# Nanobody variants against an HPt domain-containing protein

The target was an HPt domain-containing protein from Rhodobacterales.

Target sequence: MNPAPLCTLFNTLADHDAEDIVCRALQDIAIKLDHLQTSRRIGAFSEIPAPAKRMGAIADQIGLTEVALVARHTATAAEMRCGVALGATIARLERAFDAAVSHVWDFRDYA

Starting nanobody, numbered sequentially along the chain: EVQLVESGGGVVQPGRSLRLSCAASGFFVNLYTMHWVRQAPGKGLEWIGNIGVGGTTDYNPSLKSLVTISRDDSTNTLYLQMNSLRAEDTAIYYCAREKRHDGAIEYWGKGTLVTVSS

Modelled complex:
Amino acid sequence: MNPAPLCTLFNTLADHDAEDIVCRALQDIAIKLDHLQTSRRIGAFSEIPAPAKRMGAIADQIGLTEVALVARHTATAAEMRCGVALGATIARLERAFDAAVSHVWDFRDYA
Amino acid sequence: EVQLVESGGGVVQPGRSLRLSCAASGFFVNLYTMHWVRQAPGKGLEWIGNIGVGGTTDYNPSLKSLVTISRDDSTNTLYLQMNSLRAEDTAIYYCAREKRHDGAIEYWGKGTLVTVSS
Repeated sequence: MNPAPLCTLFNTLADHDAEDIVCRALQDIAIKLDHLQTSRRIGAFSEIPAPAKRMGAIADQIGLTEVALVARHTATAAEMRCGVALGATIARLERAFDAAVSHVWDFRDYA
Repeated sequence: EVQLVESGGGVVQPGRSLRLSCAASGFFVNLYTMHWVRQAPGKGLEWIGNIGVGGTTDYNPSLKSLVTISRDDSTNTLYLQMNSLRAEDTAIYYCAREKRHDGAIEYWGKGTLVTVSS
């Protein structure tokens, strides 16, 4: 995790405004993650690269560097139509996102 | 740490309505699929319904006309509205968080007791 983006948000905005931006970003990632799993289950691999890349961009903007990295690997696995790699990268993405949510929750508790 | 704390249970007369709350901490409630489940005395678990990340709800068909699940993201709280309560609705009511992709429930609250009694 890169803490700089979160620190910048909370240093330059009111706490509730910074929390709103971060929470909206996390919600968008969570919705896209559900979409990726559904698309994988039904074999719609072509539906995965765009939302995975967008998820990675959102994650980078708030410092979720592992989520961003794994999201890009997920997009690649889908473009290659490799189901085993896609399953593995989505599972890693879910774990990375859950860890990131815990970090963000803890960060706001100290604010 | 993930915590789920249900409240709002108690003794209620048949035919009345009751709203249960589930206060979540350690995670944002709108980032996970959240469930309500109940267990009547001496019975197994009965699924009531869920609310997904995007806010879409799904219900046990046998309870669909009697219950509504909602959430308030600003208070990080999940709700269960129950109407036209009957004695058979007497149970311990639990909120639960689904493990993201396989539907297994990984965190449970401690439950709140609802007793429907005349």

All structures and binding outcomes described here were computed, and none was measured.

## 1. G26A

The first mutant, G26A in the nanobody's CDR1, ranked about the same as the starting design and was not kept. Glycine only grazed target W105, and alanine did no more. Binder F28 lost its packing against target C23, and binder H101 against target Q37, at no evident cost.

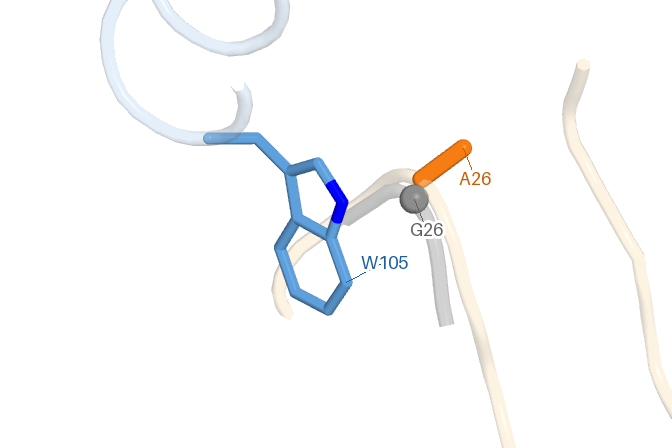
G26A beside target W105, with the old side chain in gray, the new one in orange and target residues in blue. Throughout, dashed lines are the polar contacts of just the one model drawn; the text goes by what most predictions agree on, which may be fewer bonds.

## 2. L31F

Computed binding went down with L31F, also in CDR1. The leucine had nestled against target L26, Q27, A30 and V101, a mostly nonpolar helical patch. The mutant could not be placed reliably on the target, perhaps because a rigid ring was too bulky for that spot.

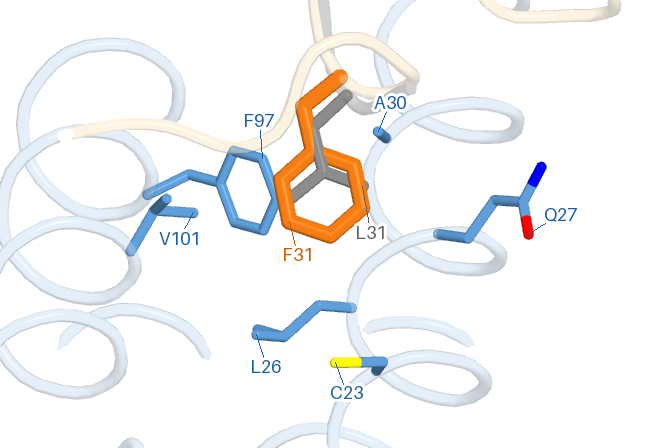
L31F among target C23, L26, Q27, A30, F97 and V101.

## 3. G54V

In CDR2, G54V ranked better and became the best design so far. Glycine had merely brushed target Q27, whereas valine packed against target I31. That hydrophobic contact apparently outweighed losses nearby: binder F28 came off target V101, and binder N30 gave up its hydrogen bond and packing with target Q27.

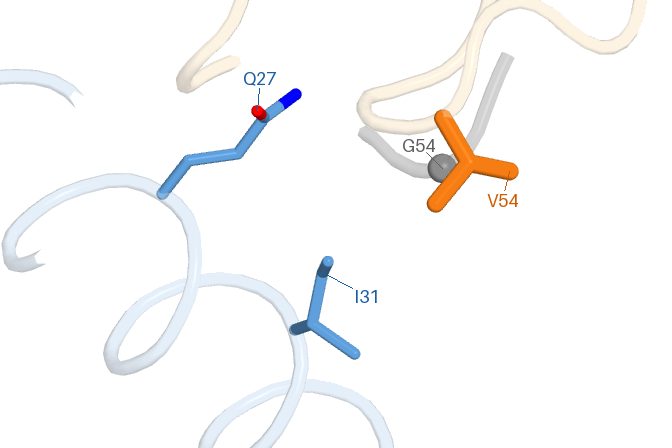
G54V with target Q27 and I31.

## 4. Y32N

On the G54V background, the predicted effect of Y32N in CDR1 was strongly negative. The tyrosine had both lain against target D98 and hydrogen-bonded to it. Asparagine can donate a hydrogen bond too, but was probably too short to do the same job, although there was no trustworthy pose in which to check.

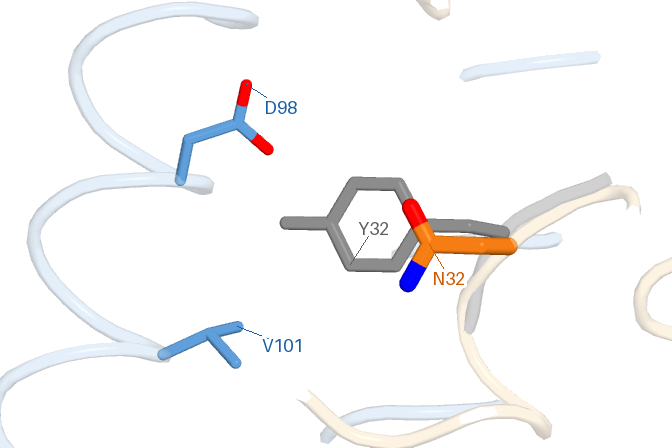
Y32N near target D98 and V101.

## 5. I105L

The CDR3 mutation I105L raised computed binding and was carried forward, making G54V/I105L the best design so far. Neither isoleucine nor leucine made a consistent contact with the target, so the contacts did not explain the gain. An effect on the shape of the loop was one possibility.

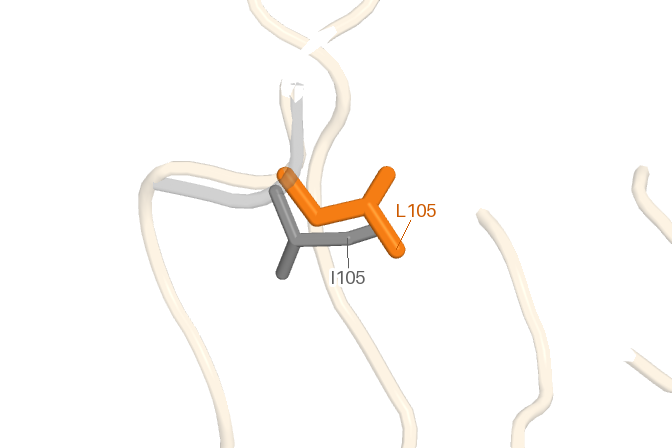
I105L, with no target residue close enough to be drawn.

## 6. Y32F

Y32F ranked far worse than the best design so far. Phenylalanine still rested on target D98, but without a hydroxyl it lost the hydrogen bond. Binder R100 also switched its salt bridge from target D34 to D98. So large a penalty for removing one oxygen suggested that the tyrosine's bond to the carboxylate was central to this part of the interface.

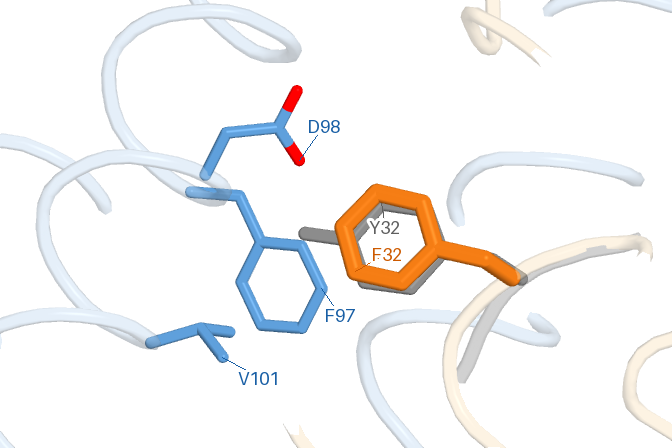
Y32F alongside target F97, D98 and V101.

## 7. Y32M

With Y32M, computed binding fell steeply. Methionine offered a flexible, greasy chain with neither a ring nor a donor for target D98, and the prediction settled on no reliable arrangement of the complex. Hydrophobic bulk alone seemed a poor substitute for tyrosine against an acidic residue.

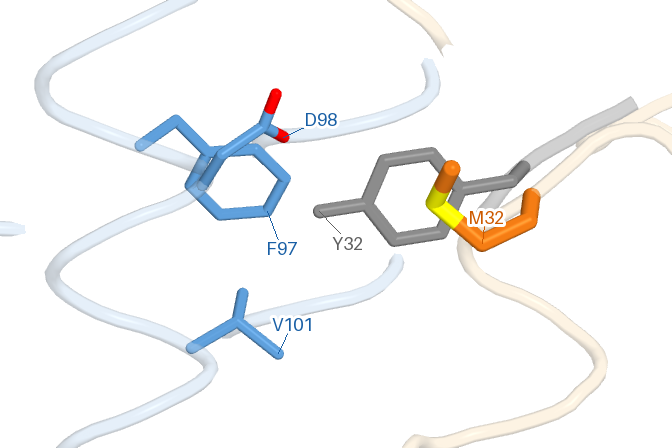
Y32M with target F97, D98 and V101.

## 8. Y32W

The predicted effect of Y32W was also strongly negative, and the mutant's placement was uncertain. Tryptophan has both a ring and a donor, but it is larger and its NH points differently from the tyrosine hydroxyl. Together, the substitutions here implied that target D98 needed a donor at the particular reach and angle that tyrosine supplied.

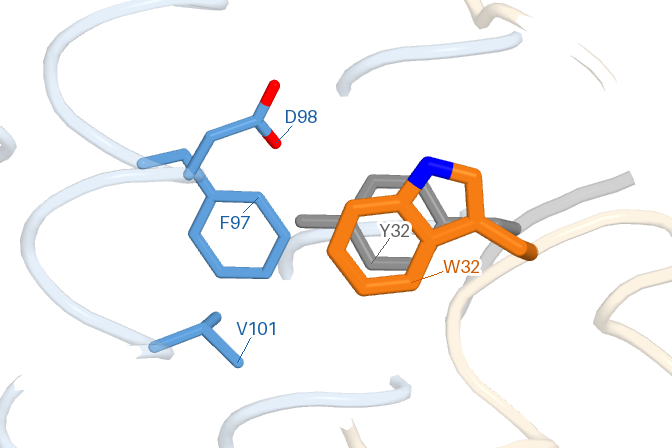
Y32W next to target F97, D98 and V101.

## 9. L31N

Back at binder position 31, L31N ranked far worse. Asparagine is close to leucine in size, but would have put a polar amide against target L26, A30 and V101, and no dependable pose emerged. Read alongside L31F, this pointed to a site selective for both nonpolar character and shape.

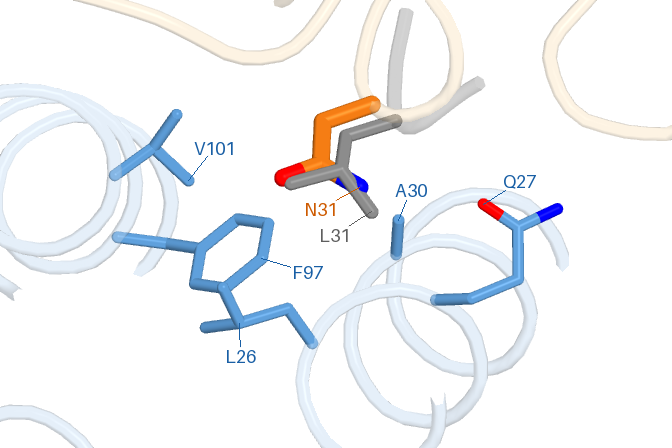
L31N among target L26, Q27, A30, F97 and V101.

## 10. R100Y

Computed binding dropped sharply for R100Y in CDR3. In the best design so far, the arginine packed against target L33 and E94, formed a salt bridge with D34 and made a backbone hydrogen bond to E94. Tyrosine kept that packing and added target F97, but the salt bridge disappeared and the backbone bond went to target Q37 instead. The extra aromatic contact seemed unable to pay for those polar changes.

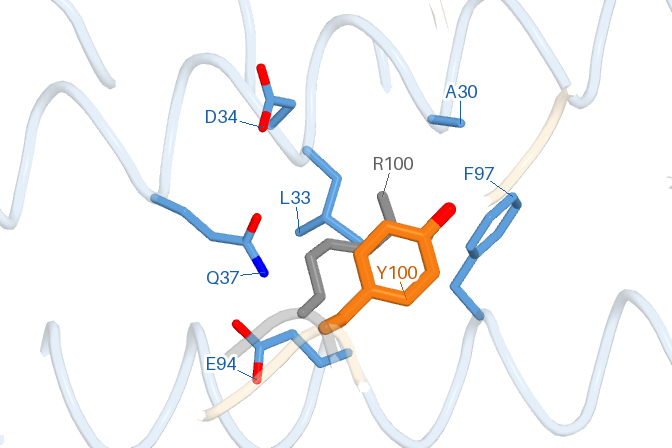
R100Y with target A30, L33, D34, Q37, E94 and F97.

## 11. R100D

The charge reversal R100D had a large negative predicted effect. No convincing complex was obtained, so the explanation rested on chemistry. Where arginine had paired with target D34, aspartate would have brought a negative charge into the neighborhood of target D34, E94 and D98, with much less side chain to lay against L33.

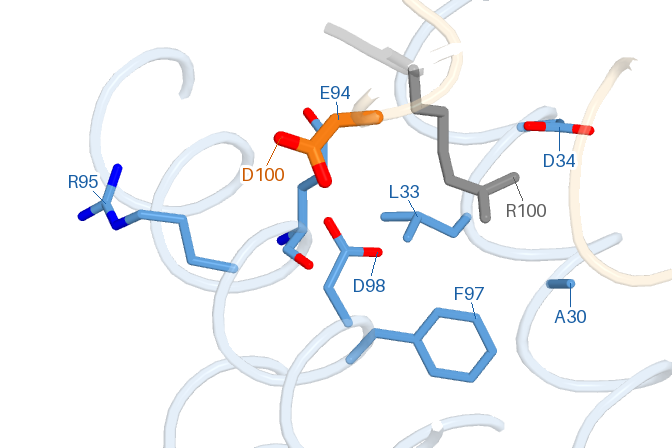
R100D laid onto the earlier design's pose, with target A30, L33, D34, E94, R95, F97 and D98.

## 12. F27V

F27V in CDR1 left computed binding essentially unchanged, and the best design so far remained G54V/I105L. Both side chains only skimmed target V101 and W105, although neighboring binder F28 regained its packing on V101 in the mutant. The ring at binder position 27 appeared to contribute little to the interface.

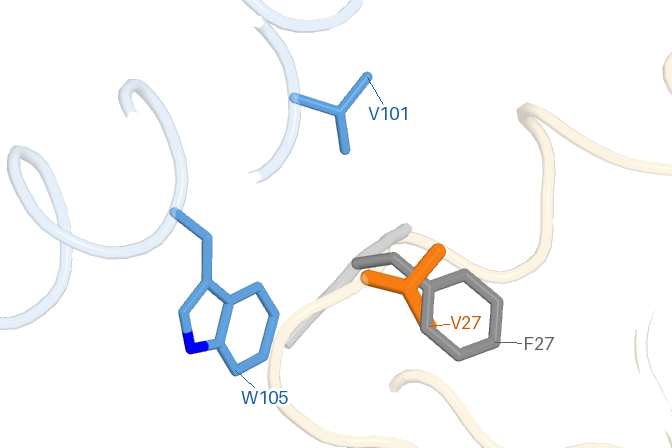
F27V near target V101 and W105.

## 13. F28E

One residue along, F28E ranked far worse. This phenylalanine had sat against target C23, L26, V104, W105 and R108, and with glutamate the binding mode was no longer well defined. Pairing with target R108 was conceivable, but the patch was mainly hydrophobic, and trading a broad ring for a carboxylate probably cost much more than an ion pair could return.

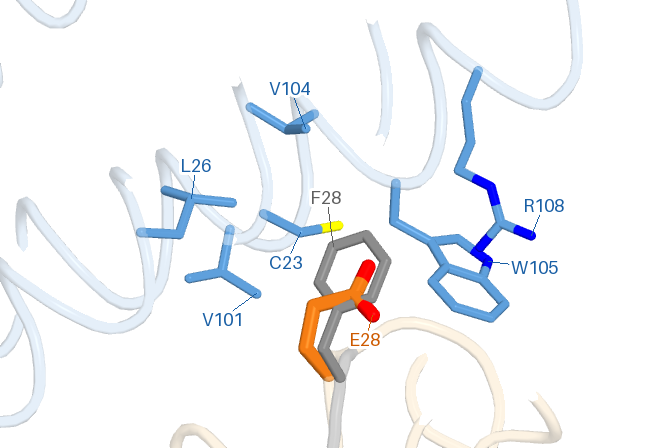
F28E laid onto the earlier design's pose, with target C23, L26, V101, V104, W105 and R108.

## 14. R97N

At the base of CDR3, R97N sent computed binding down a long way. The arginine had made only glancing contact with target D98, and asparagine had no persistent target partner. Binder R100 moved its salt bridge from target D34 to D98, binder E106 no longer sat near D98, and binder F28 picked up target V101. The direct contact hardly explained the size of the drop, but R97 may have supported the loop or balanced the nearby acidic groups.

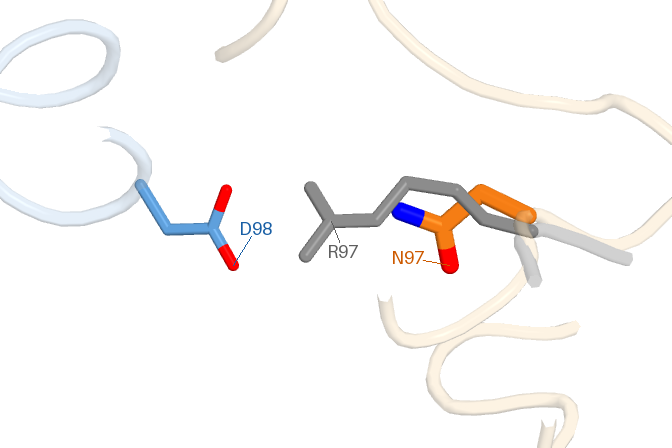
R97N beside target D98.

## 15. V53Y

The CDR2 mutant V53Y ranked worse. Tyrosine preserved valine's backbone hydrogen bond to target Q27, exchanged packing on A30 for I31 and D34, and hydrogen-bonded to D34. Meanwhile binder L31 lost target A30, binder V54 lost target I31, and binder R100 shifted its salt bridge from target D34 to D98. The larger side chain seemed to have won its contacts by displacing others.

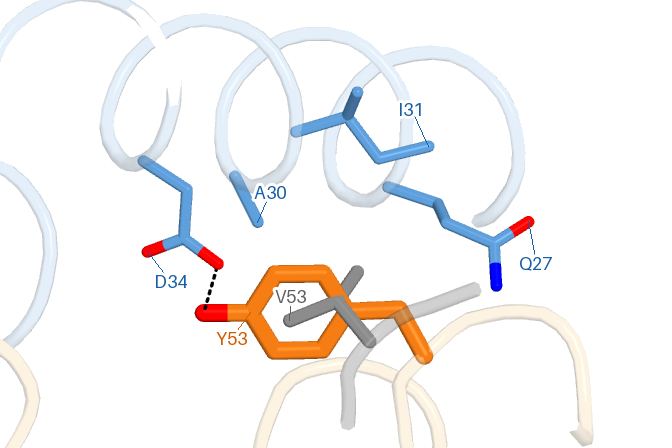
V53Y with target Q27, A30, I31 and D34.

## 16. R100V

For R100V the predicted effect was negative, though less severe than for tyrosine or aspartate. Valine retained the packing on target L33 and E94 and the backbone bond to E94, and added a backbone bond to Q37, but could not form the D34 salt bridge. Elsewhere, binder Y32, V53 and H101 gained contacts with target F97, I31 and Q37, respectively, while binder F28 lost target L26 and binder L31 lost target A30. Keeping the E94 backbone bond may have softened the loss of the charge.

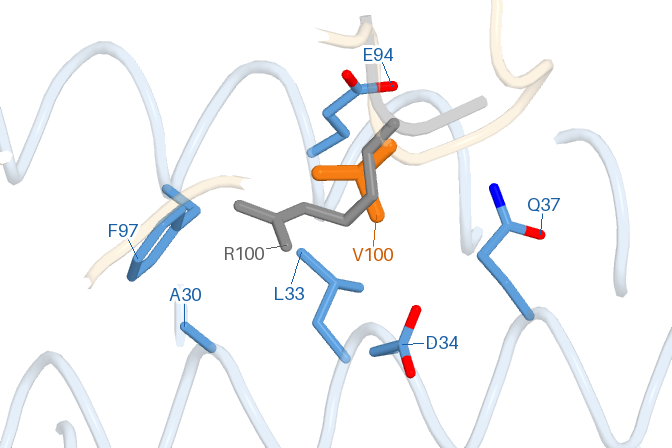
R100V among target A30, L33, D34, Q37, E94 and F97.

## 17. H101F

Computed binding went up with H101F in CDR3, and G54V/I105L/H101F became the best design so far. Histidine had contributed a backbone hydrogen bond to target E94. Phenylalanine kept it and also laid its ring against target A91. The gain plausibly came from covering that small nonpolar residue without disturbing other contacts.

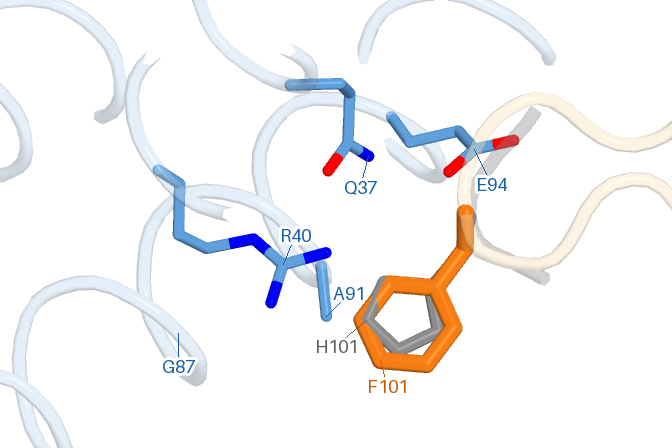
H101F with target Q37, R40, G87, A91 and E94.

## 18. F101A

F101A ranked worse than the phenylalanine design and was dropped. The backbone bond to target E94 survived, but the packing on A91 vanished, and binder N30 lost a backbone hydrogen bond to target Q27. Since histidine, phenylalanine and alanine all made the E94 bond, the A91 contact was the likeliest source of phenylalanine's advantage.

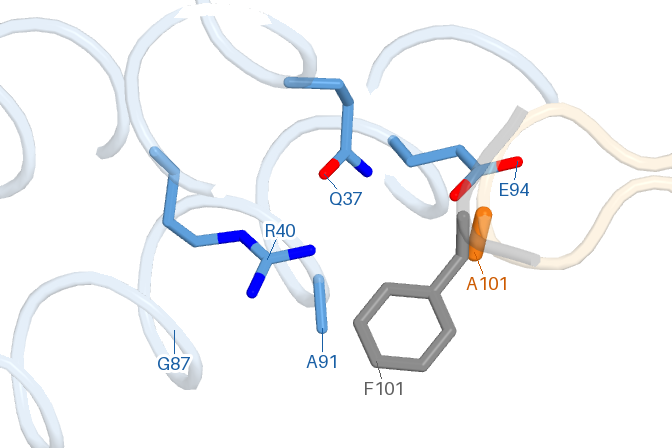
F101A near target Q37, R40, G87, A91 and E94.

## The final design and what the target favors

The best design overall was G54V/I105L/H101F, which ranked far better than the start and had a confidently predicted interface.

Final sequence: EVQLVESGGGVVQPGRSLRLSCAASGFFVNLYTMHWVRQAPGKGLEWIGNIGVVGTTDYNPSLKSLVTISRDDSTNTLYLQMNSLRAEDTAIYYCAREKRFDGALEYWGKGTLVTVSS

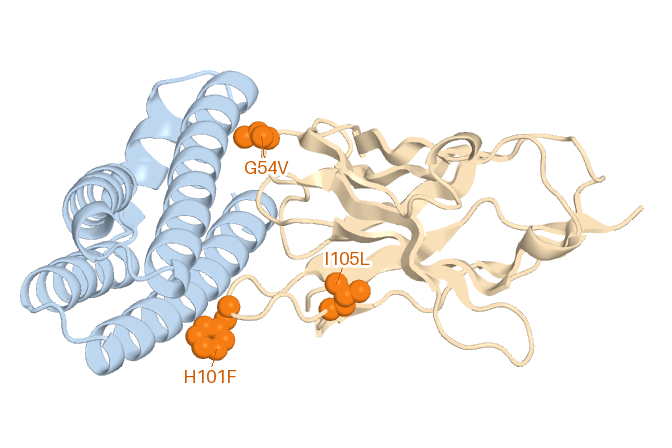
The whole final complex, with the target in pale blue, the binder in pale orange and the side chains that differ from the start as orange spheres.

The predictions favor a binder that covers the nonpolar patches of these helices while satisfying the acidic residues beside them. In CDR1, that means an aromatic F28 against target L26, V104, W105 and R108, an aliphatic L31 against target L26, A30 and V101, and Y32 with its hydroxyl on target D98. In CDR2, they favor compact hydrophobic residues, with V53 on target A30 and V54 on target I31.

In CDR3, they favor R100 paired with target D34, F101 on target A91, and backbone hydrogen bonds from both to target E94. They also favor R97, which formed a salt bridge with target D98 in the final model, and leucine over isoleucine at binder position 105, for reasons the contacts did not reveal.

Binder positions 26 and 27 tolerated the mutations tried. Elsewhere on the binder, the predictions argue against an acidic residue at 28 or 100, a polar one at 31, bulky rings at 31 or 53, and giving up Y32, R97 or R100, even when the replacement makes new contacts of its own.